# Supplementary Note: Sequential Side-Chain Swaps in a Nanobody Against a DUF6129 Family Protein

The target site posed a mixed chemical problem. Greasy side chains from strands and loops lay beside a pair of acidic residues, while basic residues on a separate helix lined another part of the surface. A binder therefore had to cover oily surface and answer charges of both signs within one footprint.

The target was a DUF6129 family protein from Aeromonadaceae, and the sequence used may be a single domain of it. The binder was a nanobody, which contacts its target mainly through three loops, CDR1, CDR2 and CDR3. Every structure and outcome below was computed; none was measured. Each design was compared with the best one so far, called the parent, and replaced it only if predicted to bind better. Numbering runs sequentially along each chain as shown, not by an antibody scheme.

Target sequence: MAAISENLLVQIAAAVAKNGFDKAGRSTVQQQFPDIKLTYCLLDEMGPKEPFREYDGFSLFLVGNSDHCLSLTNILNEATGVVLAEE

Starting nanobody sequence: QVQLVESGGGLVQAGGSLRLSCAASGSDSGFRYMGWYRQAPGKERELVAAISFVFVKNYADSVKGRFTISRDNAKNTVYLQMNSLKPEDTAVYYCNFRTSASDDVDDDRKDYWGKGTPVTVSS

The two are predicted to dock like this:
Amino acid sequence: MAAISENLLVQIAAAVAKNGFDKAGRSTVQQQFPDIKLTYCLLDEMGPKEPFREYDGFSLFLVGNSDHCLSLTNILNEATGVVLAEE
Amino acid sequence: QVQLVESGGGLVQAGGSLRLSCAASGSDSGFRYMGWYRQAPGKERELVAAISFVFVKNYADSVKGRFTISRDNAKNTVYLQMNSLKPEDTAVYYCNFRTSASDDVDDDRKDYWGKGTPVTVSS
Repeated sequence: MAAISENLLVQIAAAVAKNGFDKAGRSTVQQQFPDIKLTYCLLDEMGPKEPFREYDGFSLFLVGNSDHCLSLTNILNEATGVVLAEE
Repeated sequence: QVQLVESGGGLVQAGGSLRLSCAASGSDSGFRYMGWYRQAPGKERELVAAISFVFVKNYADSVKGRFTISRDNAKNTVYLQMNSLKPEDTAVYYCNFRTSASDDVDDDRKDYWGKGTPVTVSS
């Protein structure tokens, strides 16, 4: 599984901000990062959880995989995917 | 077509317990969000509990410590364990699922709702 570096995270966030949250935008971003699992949701679906990063119009959470279960992580080099939570 | 079927409602005395279940049929994809809402007569529908695809749980303040939400992704099923029930919990309980599918613009905003299961808590 590909590890997420700080530089890769910056690239992902920039791509999301540029392309928006409609189907075409999400598809464009997913094609740029084919080795990273990107999941889009609404911010209220994340309840009281603090995002890893906050941006204008969306928040970013890191997801790791343990025993075939997805879970949030705050440790970048343990992340295997990203949640993009639209405000 | 996705159809949600609630079960487990009924009549129970105050202090008792019920376990609600809601299963989705007709879906070949997962769900990013599974939630329980309730509506008492003359009141607006309110969130009771929700669980995300990464198992983040959110509870209404009025049920914290008494209700527990869980999900089984293999069965596309969400559960609500309701303990220490009070007459104030009397309502019709509805499940709500939000699909993970992204092949169609409308799928990103689709909510699926169950028909509701009545819960009555008597004193």

In the starting model, the binder's Arg32 and Tyr33 (CDR1) packed on the target's Glu45, and Arg32 also formed a salt bridge with it. In CDR2, Phe53, Val54 and Val56 covered greasy surface that included the target's Val63, Leu72 and Val83. In CDR3, Arg98 paired with the target's Asp44 and Glu45, Asp108 with Arg26, and Arg109 with Glu86.

## V54F, V105A and D108E

This design combined V54F in CDR2 with V105A and D108E in CDR3. Compared with the parent, it was predicted to reduce affinity for the target. Val54 had packed on the target's Val63 and Leu72, Val105 had lightly touched Lys23, and Asp108 had held a salt bridge with Arg26. The variant's pose was too uncertain to show what replaced these contacts. Since D108E kept the negative charge and V54F kept a greasy side chain, the loss remained unexplained.

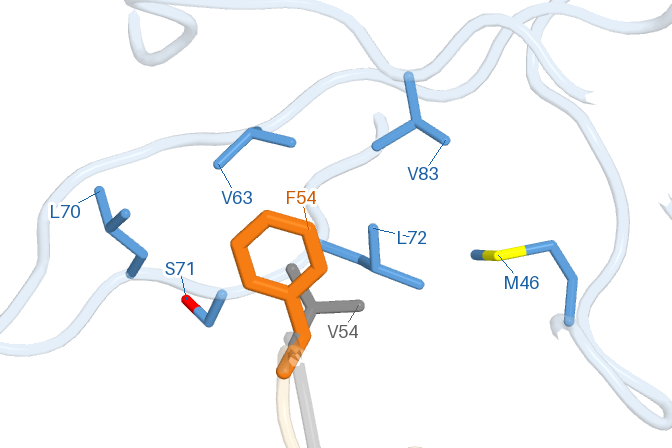
Close-up of V54F, with the old side chain gray, the new one orange, and target residues including Val63, Leu70, Leu72 and Val83 blue. These views use one predicted model apiece and draw its polar contacts as dashes; a bond that most other predictions lack is treated as absent in the text.

## A101G and D103G

Both swaps fell in CDR3. Once A101G and D103G were adopted, the binder was predicted to bind the target more loosely. In the parent, Ala101 had no steady contact, while the backbone of Asp103 hydrogen-bonded to the target's Lys23. The new pose could not be read with confidence. A backbone bond does not depend on the side chain, so the contacts alone did not explain the result.

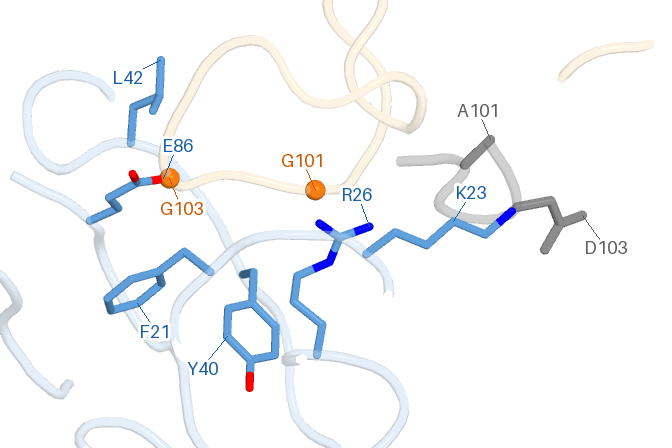
Close-up of A101G and D103G, laid onto the earlier design's pose, near target residues Lys23, Arg26 and Tyr40.

## R32W, Y33R and F53I

Two neighbours in CDR1 changed with one residue in CDR2. The combination of R32W, Y33R and F53I was predicted to render the binder less potent than the parent. Arg32 had packed on the target's Cys41 and Glu45 and paired with Glu45's charge; Tyr33 had also packed on Glu45, and Phe53 on Thr39 and Val83. The model gave no reliable view of the replacements. Trp32 gave up a positive charge but Arg33 supplied one next door, so charge alone did not account for the loss.

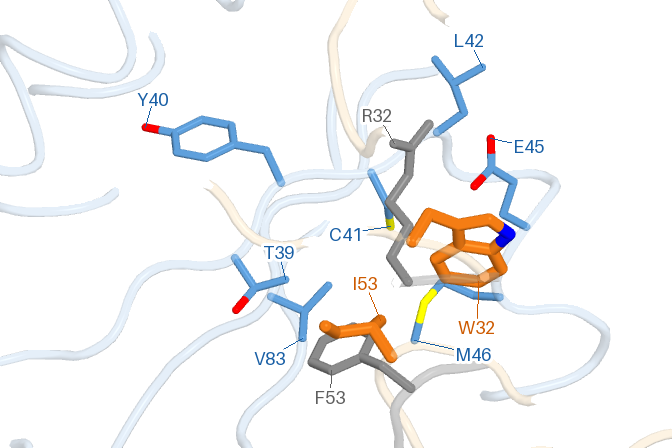
Close-up of R32W and F53I near target residues Thr39, Cys41, Glu45 and Val83.

## D103G and D104N

This design altered adjacent CDR3 residues. We would call D103G with D104N a predicted loser for binding the target. Asp103 had made its backbone hydrogen bond to the target's Lys23, and Asp104 had lightly touched the same lysine. The variant's placement was again uncertain. Together the swaps removed two negative charges close to a positive residue, which may have weakened the attraction.

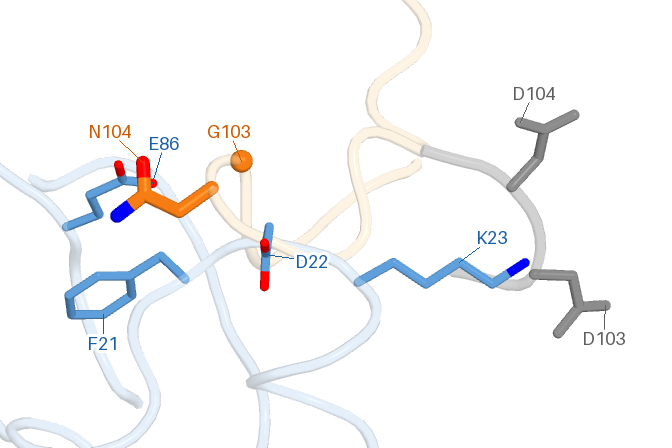
Close-up of D103G and D104N, laid onto the earlier design's pose, near target residues Asp22, Lys23 and Glu86.

## S52N, A101G and V105P

One CDR2 swap, S52N, joined A101G and V105P in CDR3. Compared with the parent, the trio was predicted to enhance affinity for the target, and all three swaps were carried forward. Ser52 had only grazed the target's Glu45, whereas the Asn52 side chain hydrogen-bonded to that residue's backbone. Pro105 made a backbone hydrogen bond to Lys23, which Val105 had merely touched. Residue 101 still had no steady contact. Asparagine's longer polar side chain plausibly helped it reach Glu45, but the gain belonged to the group.

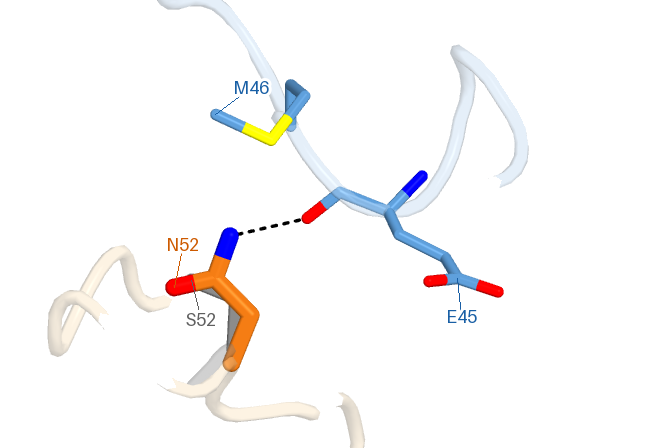
Close-up of S52N near target residues Glu45 and Met46.

## F53V, V54F and S102T

This design changed two neighbours in CDR2 and one residue in CDR3. With F53V, V54F and S102T adopted, the binder was predicted to bind the target more loosely. Phe53 had packed on the target's Thr39, Leu70 and Val83; Val53 held none of them steadily. Phe54 gained Val83 but lost the Leu70 and Ser71 contacts of Val54. Residue 102 had no steady contact either way. The smaller side chain at 53 probably gave up greasy coverage that Phe54 did not fully restore.

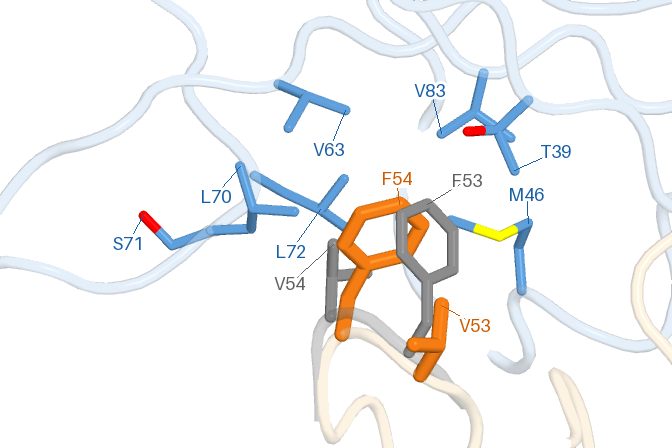
Close-up of F53V and V54F near target residues Thr39, Val63, Leu70, Leu72 and Val83.

## V54F and D103G

Here a CDR2 swap was paired with one in CDR3. V54F with D103G was predicted to make the binder less potent than the parent. Phe54 kept Val54's contacts with the target's Val63, Leu70, Ser71 and Leu72 and added Val83. Gly103 lightly touched Arg26, and the binder's Gly101 gained a backbone-to-backbone hydrogen bond with Tyr40. However, Phe53 lost its packing on Leu70 and Val83. The bulkier residue 54 may have crowded its neighbour, offsetting part of the gain.

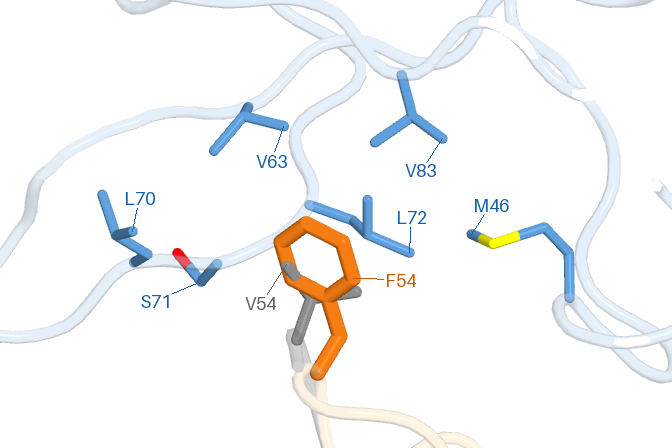
Close-up of V54F near target residues Val63, Leu70, Ser71, Leu72 and Val83.

## R32F, V54F and K110E

This design made one swap in each loop. We would call R32F, V54F and K110E together a predicted winner for binding the target, and all three were carried forward. Arg32 lost its salt bridge with the target's Glu45, but Phe32 packed on Thr39, Cys41, Glu45 and Met46. Phe54 again added Val83, although Phe53 lost Thr39 and Val83. Asp103 gained a salt bridge with Lys37, and Asn58 packed on Pro48. Residue 110 had no steady contact before or after. The broader greasy contact of Phe32 may have outweighed the lost charge pairing.

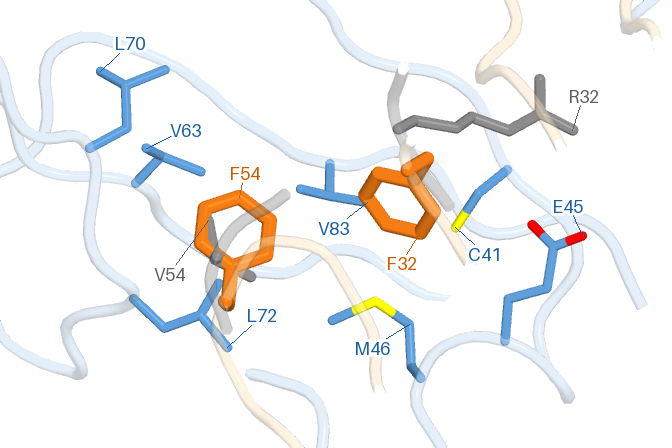
Close-up of R32F and V54F near target residues Cys41, Met46, Val63, Leu72 and Val83.

## F32H and P105E

The next swaps were F32H in CDR1 and P105E in CDR3. Compared with the parent, the pair was predicted to reduce affinity for the target sharply. His32 still packed on the target's Cys41 and Glu45 but lost Thr39 and Met46. Glu105 made a backbone hydrogen bond to Lys23, where Pro105 had only touched it, and the binder's Val56 lost Lys49. Histidine is more polar than phenylalanine, which probably suited this greasy patch less well.

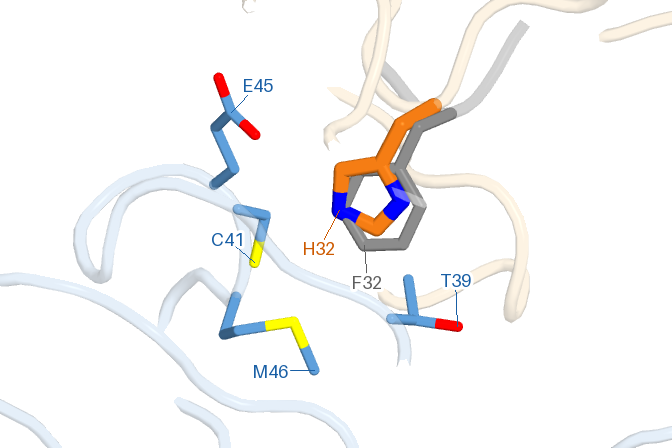
Close-up of F32H near target residues Thr39, Cys41, Glu45 and Met46.

## Y33F and N52L

This design changed one residue in CDR1 and one in CDR2. Once Y33F and N52L were adopted, the binder was predicted to bind the target far more loosely. Tyr33 had packed on the target's Glu45, and the Asn52 side chain had hydrogen-bonded to Glu45's backbone. The new arrangement could not be trusted in detail. Both swaps removed polar groups beside Glu45, and leucine cannot make asparagine's side-chain hydrogen bond, which may have contributed.

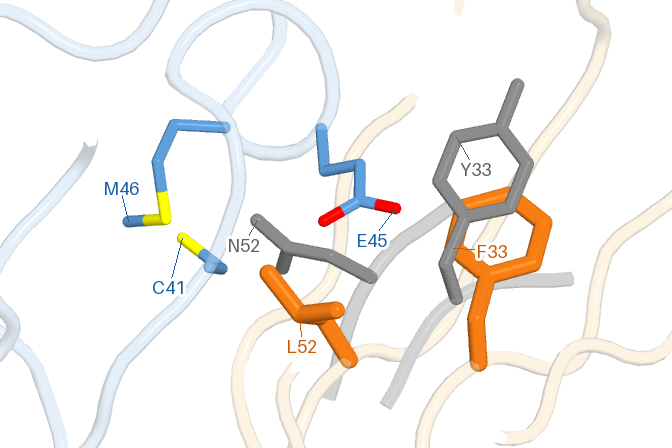
Close-up of Y33F and N52L near target residues Cys41, Glu45 and Met46.

## Y33L, F54Y and S102G

All three loops changed here. Y33L, F54Y and S102G were together predicted to render the binder far less potent than the parent. Leu33 still packed on the target's Glu45, and Tyr54 kept every packing partner of Phe54. Gly102 made only light contacts, as Ser102 had. Gly101 gained a backbone hydrogen bond to Arg26, while Asn58 lost Pro48. These changes did not explain so large a drop, though Tyr54 did place a polar hydroxyl in a largely greasy setting.

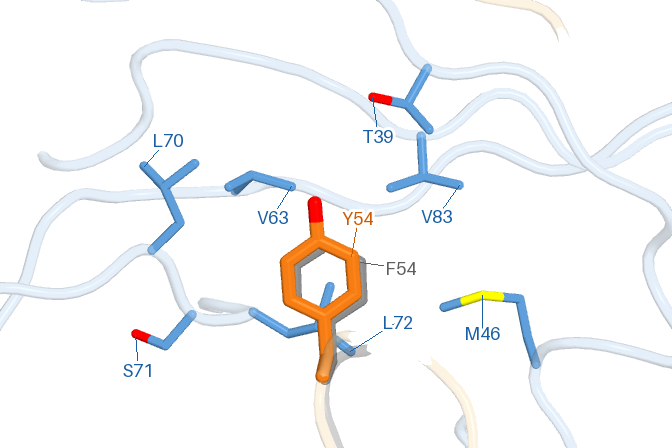
Close-up of F54Y near target residues Met46, Val63, Leu70, Leu72 and Val83.

## K57I and S100A

This design paired K57I in CDR2 with S100A in CDR3. We would call the combination a predicted winner for binding the target, and both swaps were carried forward. Residue 57 grazed the target's Pro48 before and after, and residue 100 did the same with Thr39 and Tyr40. Both replacements were less polar, which may have suited these edges, but the contacts themselves did not account for the gain.

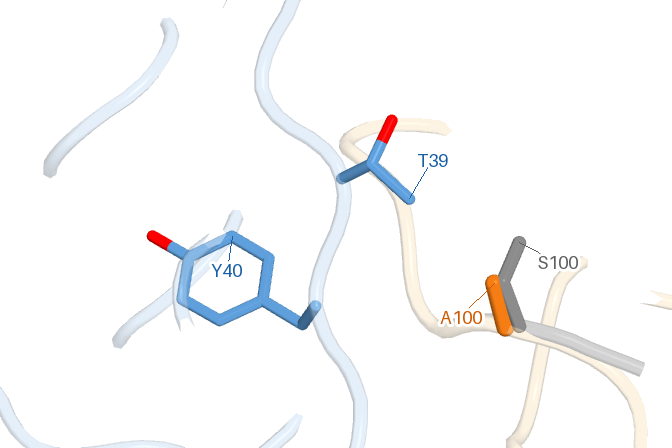
Close-up of S100A near target residues Thr39 and Tyr40.

## Y33N, S102R and D106G

One CDR1 swap joined two in CDR3. Compared with the parent, Y33N, S102R and D106G were predicted to reduce affinity for the target by a large margin. Tyr33 had packed on the target's Glu45, the backbone of Ser102 had hydrogen-bonded to Arg26, and Asp106 had lightly touched Lys23. No dependable pose showed their replacements. The CDR3 swaps added a positive charge near Arg26 and removed a negative one near Lys23, a plausible source of repulsion.

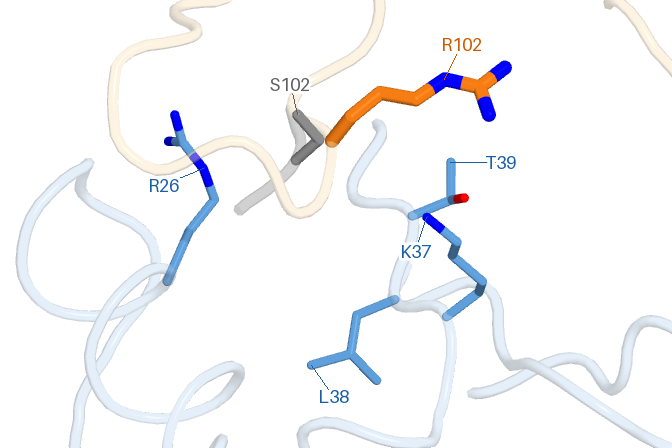
Close-up of S102R near target residues Arg26, Lys37, Leu38 and Thr39.

## F53I

This design carried a single swap, in CDR2. Once F53I was adopted, the binder was predicted to bind the target more tightly, so the swap was carried forward. Phe53 had packed on the target's Leu70, while Ile53 made no steady contact. Its neighbour Phe54 gained packing on Met46. The smaller side chain may have given Phe54 more room. With nothing else changed, the predicted gain could be assigned to this swap.

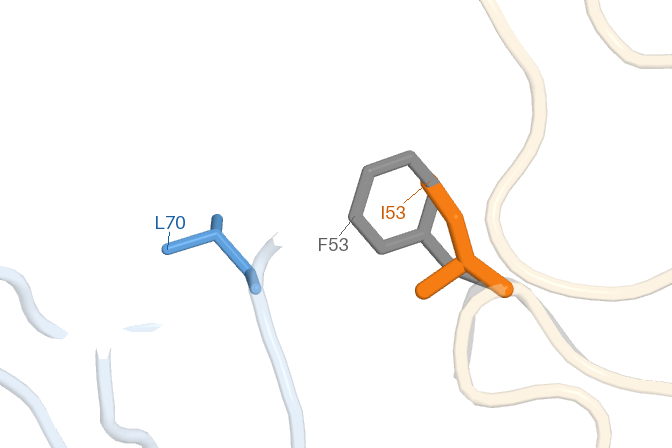
Close-up of F53I near target residue Leu70.

## S102T and D103G

Two adjacent CDR3 residues changed. S102T with D103G was predicted to make the binder more potent than the parent, and both swaps were carried forward. Thr102 kept the backbone hydrogen bond to the target's Arg26. Asp103 had packed on Gln30; Gly103 made only light contacts with Arg26, Ser27, Gln30 and Leu38. The contacts gave no clear reason for the improvement, nor did they show which swap mattered.

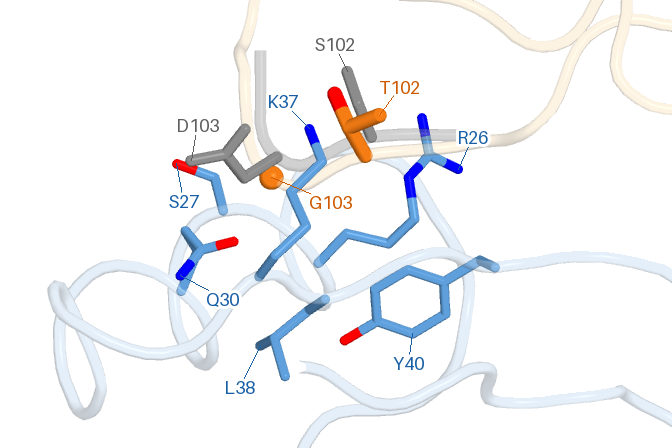
Close-up of S102T and D103G near target residues Arg26, Ser27, Gln30 and Leu38.

## A100S, G103D and D108E

This CDR3 design returned positions 100 and 103 to their earlier residues and added D108E. We would call the trio a predicted loser for binding the target. Ser100 touched the target's Thr39 and Tyr40 as Ala100 had, Asp103 packed on Gln30 again, and Glu108 preserved the salt bridge that Asp108 had made with Lys23. Nothing in these contacts explained the loss.

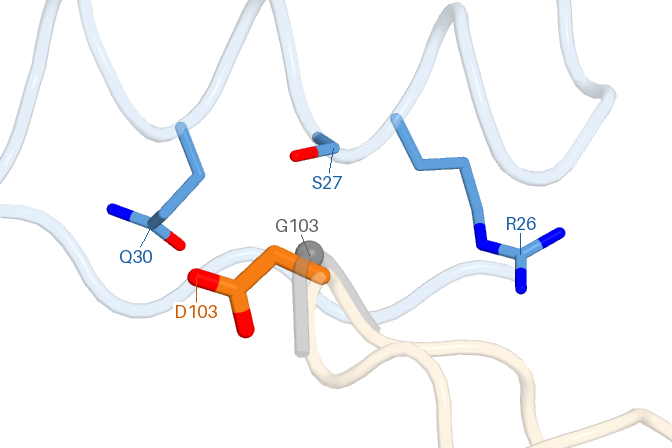
Close-up of G103D near target residues Arg26, Ser27 and Gln30.

## F54I and T102S

The last design changed CDR2 and CDR3 together. Compared with the parent, F54I with T102S was predicted to reduce affinity for the target. Phe54 had packed on the target's Met46, Val63, Leu70, Ser71, Leu72 and Val83; Ile54 kept only Met46, Leu70 and Leu72. Ser102 retained the backbone hydrogen bond to Arg26. The smaller, non-aromatic side chain at 54 probably covered less of the greasy surface.

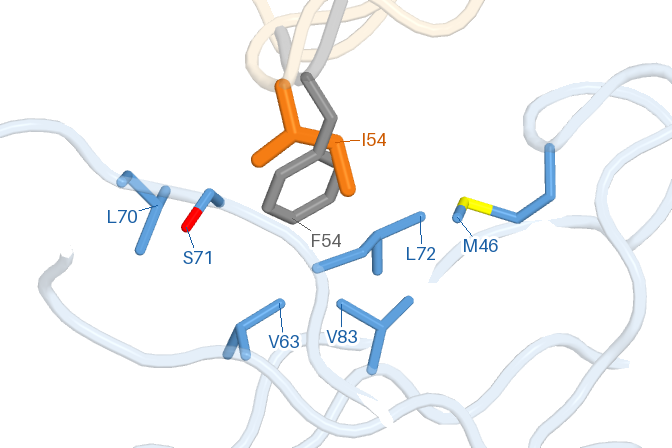
Close-up of F54I near target residues Met46, Val63, Leu70, Leu72 and Val83.

## The overall best design

The best design was the parent established by S102T and D103G. It was predicted to bind far better than the starting nanobody, with a confidently modelled interface.

Final nanobody sequence: QVQLVESGGGLVQAGGSLRLSCAASGSDSGFFYMGWYRQAPGKERELVAAINIFFVINYADSVKGRFTISRDNAKNTVYLQMNSLKPEDTAVYYCNFRTAGTGDPDDDREDYWGKGTPVTVSS

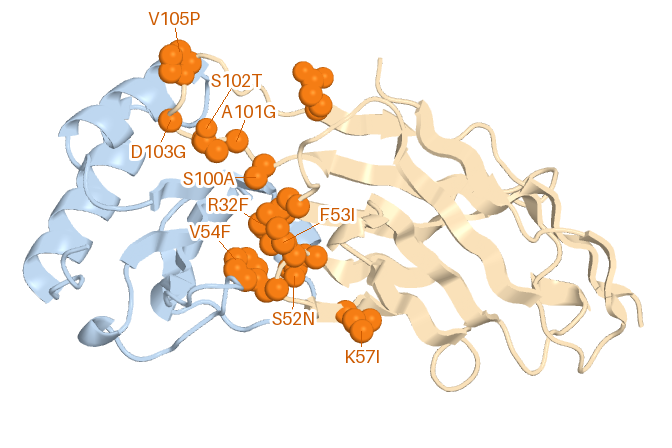
The whole final complex, with the target pale blue, the binder pale orange, and side chains that differ from the start shown as orange spheres.

## What this target wants from a binder

The predictions favor a greasy, aromatic centre framed by matched charges. Position 54 carried the broadest contact, across the target's Met46, Val63, Leu70, Ser71, Leu72 and Val83. Phenylalanine served best there in the later designs, although V54F also appeared in three losing combinations, so its value seemed to depend on its surroundings. Position 53 favored isoleucine once Phe54 was in place, as the single swap showed. Position 32 favored phenylalanine against Thr39, Cys41 and Met46; tryptophan and histidine appeared only in losing groups.

Around Glu45, the predictions favor keeping Tyr33, since every design that replaced it fared worse, always alongside other swaps. Asn52 is also worth keeping for its side-chain hydrogen bond to Glu45's backbone. Arg98 and Arg109, never varied, supplied positive charge to the acidic residues. Asp108 answered Lys23 in the final model, and D108E brought no demonstrated benefit.

In CDR3, backbone hydrogen bonds from Thr102, Pro105 and Asp107 met the target's basic helix. Small residues at 100, 101 and 103 suited the final design, but D103G failed in three earlier combinations and should not be treated as a general rule. The predictions advise against adding positive charge near Arg26, stripping negative charge near Lys23 without a compensating gain, or placing polar or undersized side chains at the greasy centre. Most of these lessons come from grouped swaps, so testing them singly would be the natural next step.